# An antibody Fv against a Chitinophaga helix-turn-helix protein

The target is a helix-turn-helix protein from Chitinophaga: MKKEKDKPNTLFNLHEVYSKMASIFREKVCEDCNWSQPTFYRKMRTKVPINRREKGRDYLSLAEERRIIEIKDEMNDTFVKTLDRCCR

The starting Fv, numbered sequentially along each chain, is: VH: EVQLQQSGAELVRAGSSVKMSCKASGYIFFLHGYNWVKQRPGQGLEWIGYINENFGLLKYNEKFKGKTTLTVDKSSSTAYMQLRSLTSEDSAVYFCAREQTSELGSWLDYWGQGTTLTVSS VL: DIQMTQTTSSLSASLGDRVTISCRASQDLDGYVNWYQQKPDGTVKLLIYYASYLQSGVPSRFSGSGSGTDYSLTISNLEQEDIATYFCQQDFNMSRTFGGGTKLEIK

A model of the two together, with the target as the first chain:
């Protein structure tokens, strides 16, 4: 017997969209920077020294930081469109 | 209810191409990524690649680069996989699977029923 | 490349038994391991994610454990419906490498 299933409501769908942004951001950063998930969190927690020439610390490079900011801009554009498409 | 319905079995000649589909229902299609997995008879699971088209994510297992093209049609909520230059090594069951993500990582939480491909000489 | 090894390819057990299926990674995975069940008819479903989190709708007799390179799936009180092949899968990086599988049979 096939039965019609209840569907997610608007609040559930919006919560899904907002909840996934952080993990999708992590996925994009890991893919572009070629990082493992532990590397993402380690880099996230490593403070950037005032003098970026300091060696022996695994902090964000200028190239990595620039790419992450580009990803932020891409995600902003996509996020607005995703919200509009989800629940308009 | 989350469902992934894959296209039917294919019998094709060596050297040709095939395009399989994976139609999603019951959720926000474009919020998720879609993985494809190969299983040869009597063997285990082999990851082919991943696409999350809405967010610009696309990654292939190096073994399948050049063999495989992953695409999505958002309007029909369908993911596609094309295989080209088919050989007998491509005879297998192919699964699509929905990717779920959180702060705990990523996993394949719903799977299609599989599409059987048979490549003949 | 990360290798996922399930040394036991086939395992027989009796109904009601406690069964443990092992998976070893070629490097420390920091808990990023998922487990899948493939029934004899070929259908696949997720059981466990991030080493020990139980997927919604999966019976509580399934549990996952492990850290570093060594991970396990445990089935307590084995039931007939648990006849299947079980796969681990690494989620440490953006590649989804599977173990070779462990086929579970009931005596």
């Amino acid at each position: 017997m096939k039965k019609e299933k209840d569907k997610p409501n608007t609040l559930f769908n919006l919560h899904e969209v907002y909840s996934k942004m952080a993990s999708i951001f992590r996925e994009k950063v890991c893919e572009d920077c070629n990082w493992s998930q532990p590397t993402f969190y380690r880099k996230m927690r490593t403070k950037v020294p005032i003098n970026r020439r300091e060696k022996g610390r695994d902090y964000l490079s200028l190239a990595e930081e620039r790419r992450i900011i580009e990803i932020k801009d891409e995600m902003n554009d996509t996020f607005v469109k995703t919200l509009d498409r989800c629940c308009r | 209810e989350v469902q992934l319905q894959q296209s039917g079995a294919e019998l094709v000649r060596a050297g040709s191409s095939v395009k399989m589909s994976c139609k999603a229902s019951g959720y926000i299609f474009f919020l998720h990524g879609y993985n494809w997995v190969k299983q040869r008879p009597g063997q285990g699971l082999e990851w082919i690649g991943y696409i999350n088209e809405n967010f610009g994510l696309l990654k292939y297992n190096e073994k399948f680069k050049g063999k495989t093209t992953l695409t999505v049609d958002k309007s029909s909520s369908t993911a596609y996989m094309q295989l080209r230059s088919l050989t007998s090594e491509d005879s297998a069951v192919y699964f699509c699977a929905r990717e779920q993500t959180s702060e705990l990582g990523s996993w394949l939480d719903y799977w299609g029923q599989g599409t059987t491909l048979t490549v003949s000489s | 490349d990360i290798q996922m090894t399930q040394t036991t390819s086939s395992l027989s057990a009796s109904l009601g038994d406690r069964v443990t299926i092992s998976c070893r990674a070629s490097q420390d995975l920091d808990g990023y391991v998922n487990w899948y069940q493939q029934k004899p008819d070929g259908t696949v479903k997720l059981l466990i994610y991030y080493a020990s989190y139980l997927q919604s709708g999966v019976p509580s007799r399934f549990s996952g454990s492990g850290s570093g390179t060594d991970y396990s799936l445990t089935i307590s009180n084995l039931e007939q419906e648990d006849i299947a092949t079980y796969f681990c899968q690494q989620d440490f990086n953006m590649s989804r490498t599977f173990g070779g599988g462990t086929k579970l049979e009931i005596k």

All structures and binding effects here are predictions from modelled interfaces, not measurements.

## The heavy-chain loops and the target's helices

The first trial makes two heavy-chain substitutions: L to Q at position 31 and G to F at position 105. L31 packs against target E16, V17 and K20, while G105 grazes R26 and Q37. The pair appears highly detrimental to predicted binding. No reliable complex emerges, so lost hydrophobic packing and crowding by the new ring remain conjectures.

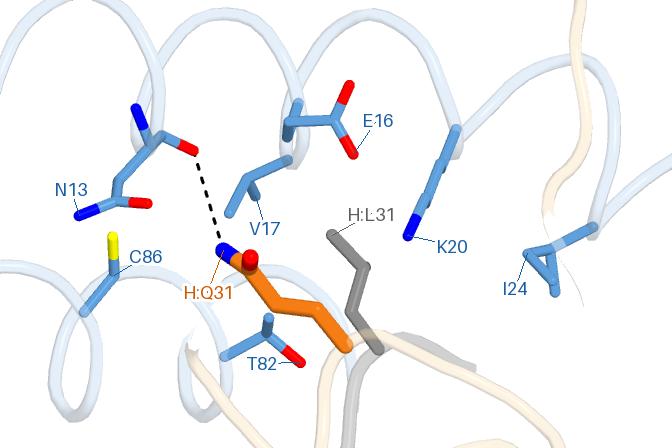
Heavy-chain L to Q at position 31 near target E16, V17 and K20, with the old side chain gray, the new orange and the target blue. Throughout, dashed lines are the polar contacts of just the one model drawn; the text goes by what most predictions agree on, which may be fewer bonds.

The second trial changes heavy-chain T to L at position 101 and S to N at 102, and light-chain F to Y at 92 and M to Q at 94. T101 hydrogen-bonds to target S23, the S102 backbone bonds to R26, F92 lies against S36 to P38, and M94 against E27. The model suggests that these substitutions raise affinity, and they enter the working design. L101 covers S23, I24 and E27, N102 adds a backbone bond to S23, Y92 preserves the old contacts, and Q94 bonds to the E27 backbone. Together these may outweigh a lost salt bridge between heavy-chain K59 and target E31.

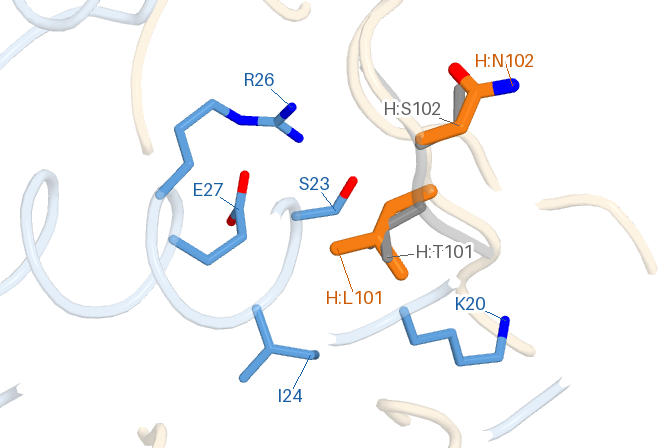
Heavy-chain T to L at position 101 and S to N at 102, near target S23, I24, R26 and E27.

Next come heavy-chain F to L at position 30 and S to R at 106. F30 rests on target T82 and R85, and S106 only brushes Q37. Predicted binding gets better, and both are carried forward. L30 retains the R85 contact, while R106 packs against E27 and Q37 and forms a salt bridge with E27. That charge pairing plausibly helps, despite the nearby target R26.

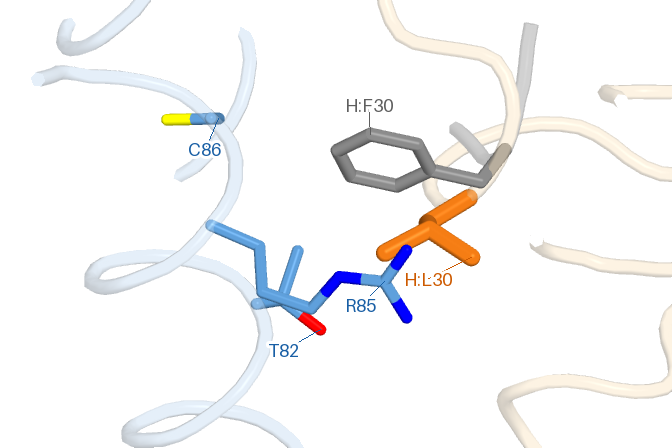
Heavy-chain F to L at position 30, beside target T82, R85 and C86.

## CDR-H3 and its neighbouring loops

The fourth trial combines heavy-chain L to S at position 30 and R to P at 106 with light-chain Y to P at 32 and N to K at 93. L30 touches target R85, R106 pairs with E27, Y32 packs against Q37 and P38, and N93 skims S36. The model says the set greatly weakens the interface. K93 reaches N34, but the other positions surrender most of their contacts, including the salt bridge, which probably accounts for the decline.

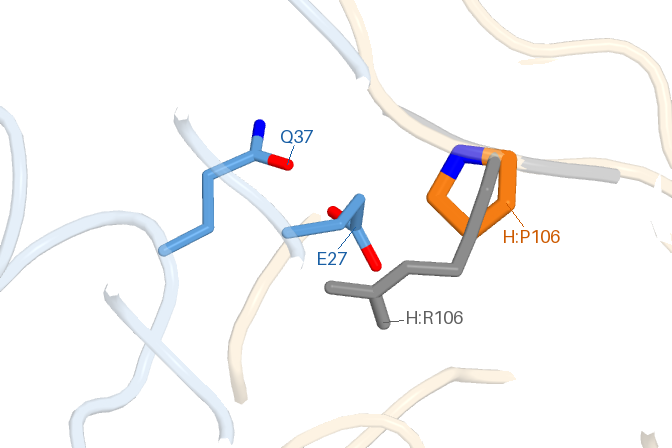
Heavy-chain R to P at position 106, with target E27 and Q37.

The fifth trial changes heavy-chain E to M at position 99, Q to E at 100 and E to P at 103. E99 sits near the like-charged target E27, Q100 hydrogen-bonds to K20, and E103 grazes S23, R26 and Y41. The combination appears detrimental to predicted binding. M99 makes no lasting contact, but E100 forms a salt bridge with K20 and the P103 backbone bonds to Q37 and Y41, so the new contacts do not explain the result.

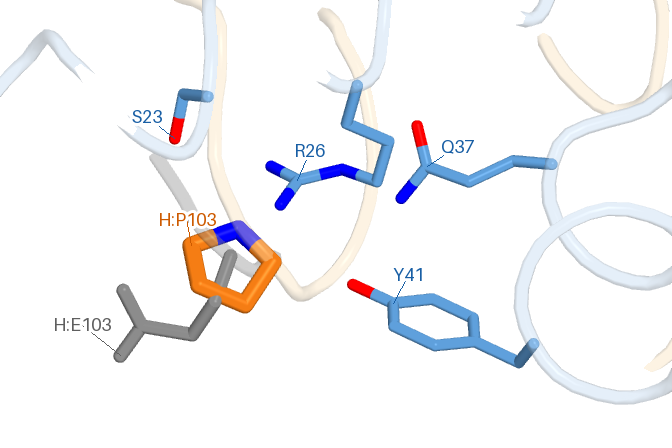
Heavy-chain E to P at position 103, among target S23, R26, Q37 and Y41.

The sixth trial makes heavy-chain substitutions of L to R at position 30, F to L at 55, L to P at 101 and N to P at 102. L30 meets target R85, F55 covers M21, I24 and T78, L101 spans K20 to E27, and N102 bonds to R26. The model suggests far lower affinity. It finds no dependable arrangement; consecutive prolines could distort CDR-H3, and R30 could repel R85.

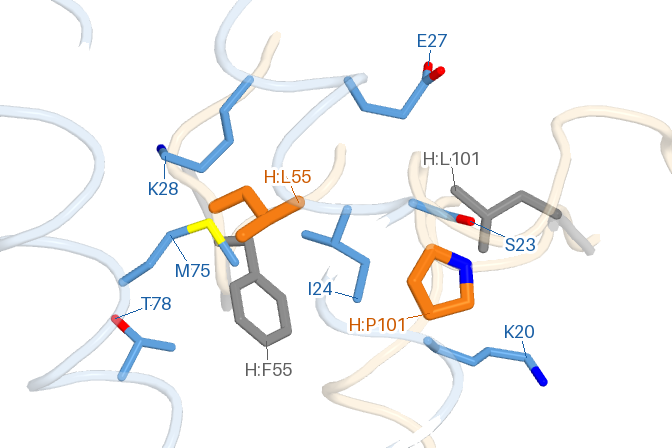
Heavy-chain F to L at position 55 and L to P at 101, laid onto the earlier pose near target K20, I24, E27 and T78.

The seventh trial changes heavy-chain I to R at position 28, N to Q at 102 and R to N at 106, with light-chain Y to Q at 32. These residues contact, respectively, target N13 and C86, R26, E27 and Q37, and Q37 and P38. Here predicted binding gets much worse. The placement is uncertain, though removing hydrophobic packing and a salt bridge together is a plausible cause.

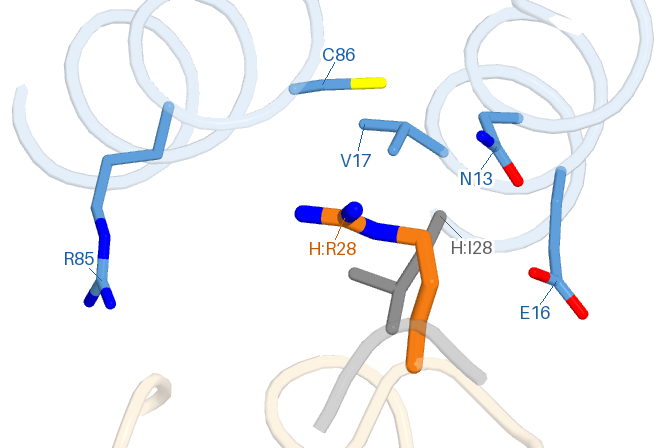
Heavy-chain I to R at position 28, near target N13, V17, R85 and C86.

## The charges around target K20 and E27

The eighth trial revisits heavy-chain E to M at position 99 and E to P at 103, adding light-chain R to Y at 96. E99 lies near target E27, E103 at the interface's edge, and R96 forms a salt bridge with E27. The model says this weakens the interface. P103 bonds to Y41, but neither M99 nor Y96 holds a contact. The lost bridge may matter, and M99 is shared with the fifth trial.

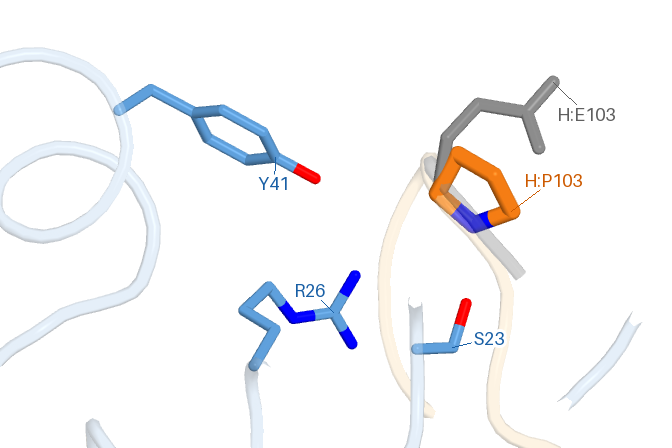
Heavy-chain E to P at position 103, beside target S23, R26 and Y41.

The ninth trial combines heavy-chain G to S at position 33, Q to E at 100 and E to P at 103. G33 has no stable contact, Q100 bonds to target K20, and E103 is peripheral. The set appears inconsequential for predicted binding and is not retained. E100 pairs with K20 and P103 bonds to Y41, perhaps offset by heavy-chain L101 leaving S23 and I24. By comparison, M99 looks the likelier liability in the fifth trial.

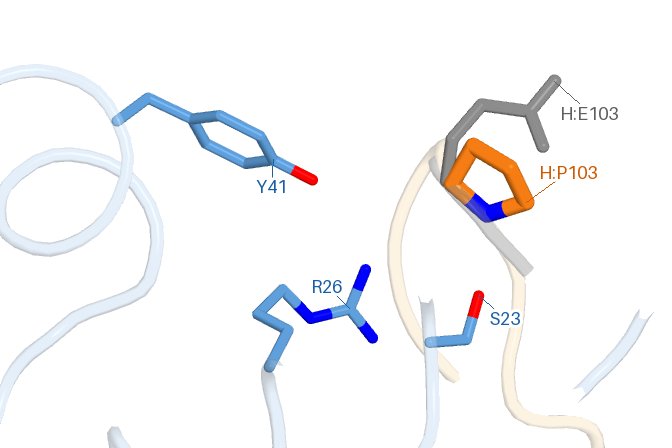
Heavy-chain E to P at position 103, with target S23, R26 and Y41 drawn.

The tenth trial changes heavy-chain L to M at position 31, F to G at 55, G to Q at 56 and L to A at 101. G56 skims target K28 and E31, while the others pack along the helix carrying V17, K20 and I24. The model suggests sharply reduced affinity. No convincing complex forms, possibly because G55 and A101 leave too little hydrophobic bulk.

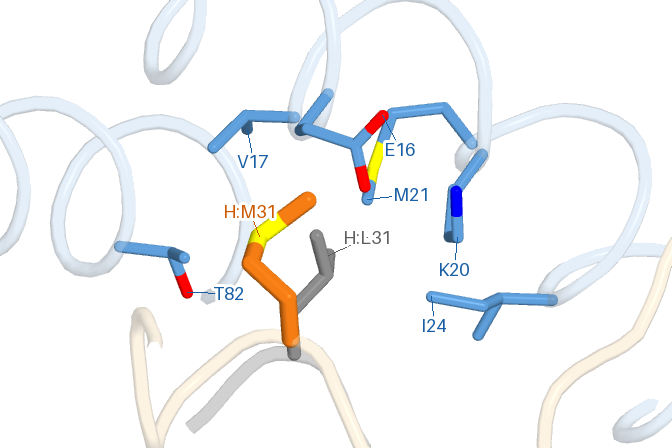
Heavy-chain L to M at position 31, laid onto the earlier pose near target E16, V17 and K20.

The eleventh trial takes heavy-chain G to S at position 105, and R to K at both heavy-chain 106 and light-chain 96. The G105 backbone bonds to target R26, and both arginines pair with E27. Predicted binding gets worse. K106 keeps its bridge but loses Q37, K96 disengages, and S105 lacks the backbone bond. Arginine's reach and broad charged group may therefore matter beyond charge alone.

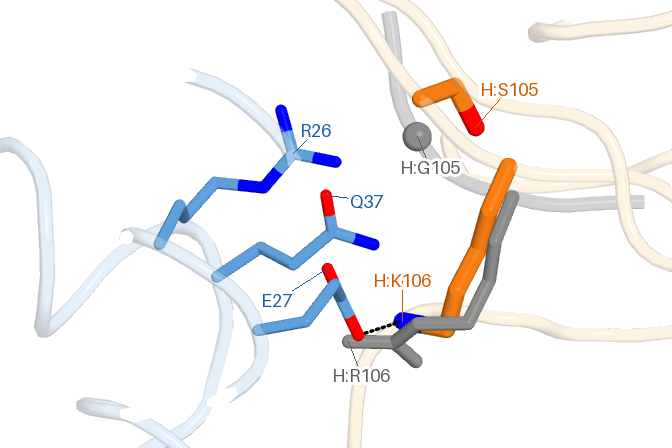
Heavy-chain R to K at position 106 and G to S at 105, with target R26, E27 and Q37.

The twelfth trial changes heavy-chain G to S at position 33, Y to I at 34 and Q to E at 100. Only Q100 steadily contacts the target, at K20. The model says these substitutions strengthen the interface, and all join the working design. E100 pairs with K20, and although S33 and I34 make no stable contact, heavy-chain H32 now packs against K20 and L30 against T82. Since S33 and E100 also featured in the ninth trial, the difference may lie in I34 repositioning CDR-H1, or in keeping E103.

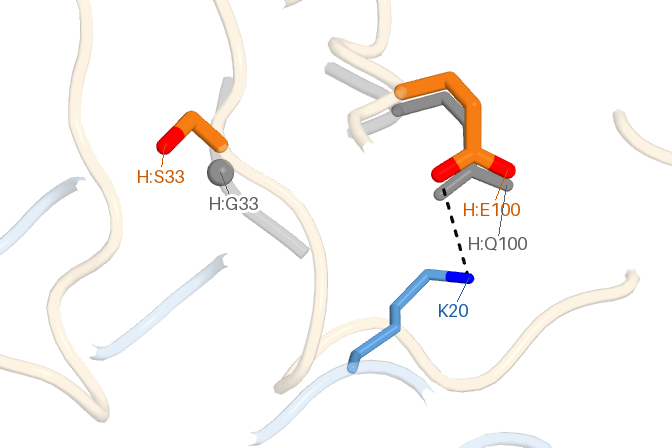
Heavy-chain Q to E at position 100 and G to S at 33, with target K20.

## The flanks of the interface

The thirteenth trial combines heavy-chain H to Y at position 32 and E to Q at 99 with light-chain Y to E at 92. H32 touches target K20, E99 neighbours E27, and Y92 lies along S36 to P38. The set appears inconsequential for predicted binding and is left aside. Y32 adds a hydrogen bond to E16 and Q99 removes a like charge, while E92 loses S36 but keeps its backbone bond to Q37. Gains and losses may cancel.

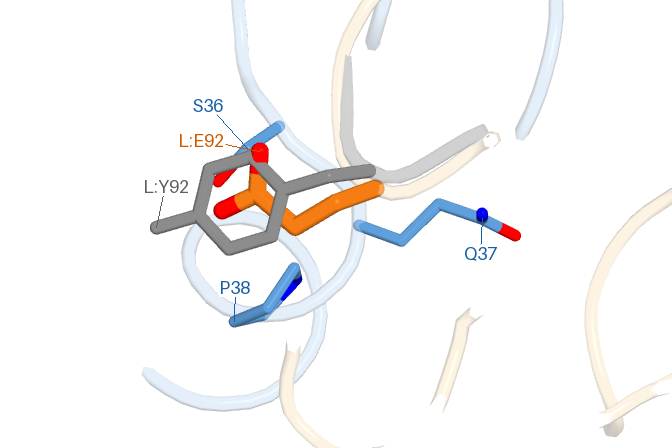
Light-chain Y to E at position 92, beside target S36, Q37 and P38.

The fourteenth trial changes heavy-chain N to Y at position 102 and R to S at 106, and light-chain Y to M at 32. N102 bonds to target R26, R106 pairs with E27, and Y32 covers Q37 and P38. The model suggests much lower affinity. Y102 and M32 preserve their predecessors' contacts, making the salt bridge missing at S106 the leading suspect, though light-chain contacts also loosen.

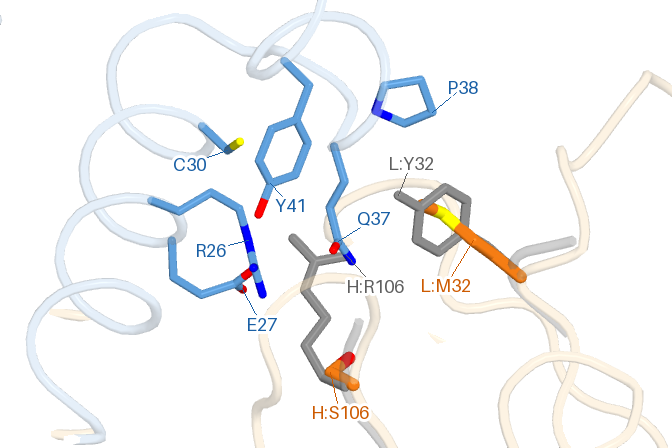
Light-chain Y to M at position 32 and heavy-chain R to S at 106, near target E27, Q37 and P38.

The fifteenth trial changes heavy-chain L to V at position 31, N to L at 54 and L to N at 101. L31 packs against target E16, V17 and K20, N54 hydrogen-bonds to T82, and L101 covers K20, S23 and E27. Predicted binding gets far worse. V31 shifts from E16 to I24, L54 trades its bond for contact with T78, and N101 bonds to S23 and R26. These contacts seem a poor exchange for the leucine packing and the T82 bond.

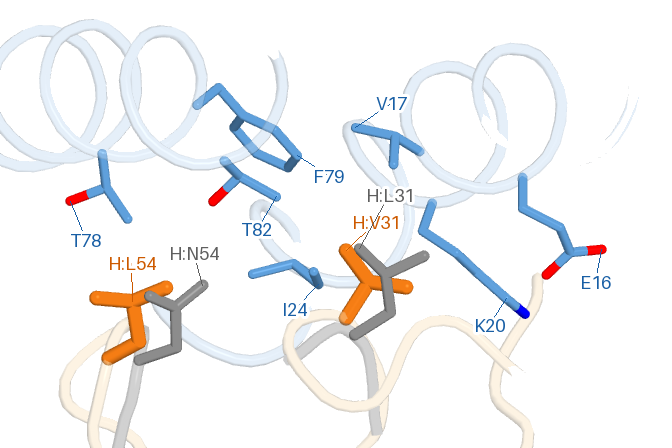
Heavy-chain L to V at position 31 and N to L at 54, near target V17, K20, I24, T78 and T82.

## What the target asks of a binder

The best design comes from the twelfth trial and is predicted to bind far better than the start: VH: EVQLQQSGAELVRAGSSVKMSCKASGYIFLLHSINWVKQRPGQGLEWIGYINENFGLLKYNEKFKGKTTLTVDKSSSTAYMQLRSLTSEDSAVYFCAREELNELGRWLDYWGQGTTLTVSS VL: DIQMTQTTSSLSASLGDRVTISCRASQDLDGYVNWYQQKPDGTVKLLIYYASYLQSGVPSRFSGSGSGTDYSLTISNLEQEDIATYFCQQDYNQSRTFGGGTKLEIK

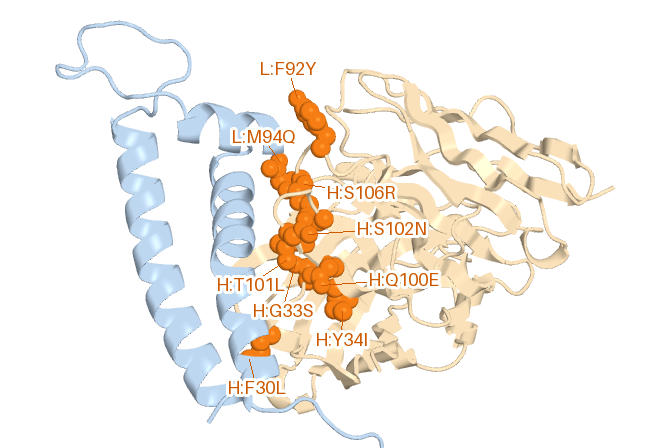
The final complex, with the target pale blue, the binder pale orange and side chains that differ from the start as orange spheres.

No substitution is tested alone, so individual preferences are inferences. The predictions favor hydrophobic side chains at heavy-chain I28, L31, F55 and L101, covering the target's helices from N13 to E27 and around T78 and C86, with N54 bonding to T82. They favor arginines at heavy-chain 106 and light-chain 96 against target E27, and accommodate heavy-chain E100 opposite K20. On the other flank, light-chain Y32 packs against target Q37 and P38, Q94 bonds to the C30 and W35 backbones, and position 92 bonds to Q37 through its own backbone and tolerates several side chains.

The predictions disfavor combinations that shrink the hydrophobic anchors or make them polar, replace either arginine even with lysine, or put methionine at heavy-chain 99. Proline at heavy-chain 101, 102 or 106 accompanies large predicted losses, whereas position 103 can tolerate it.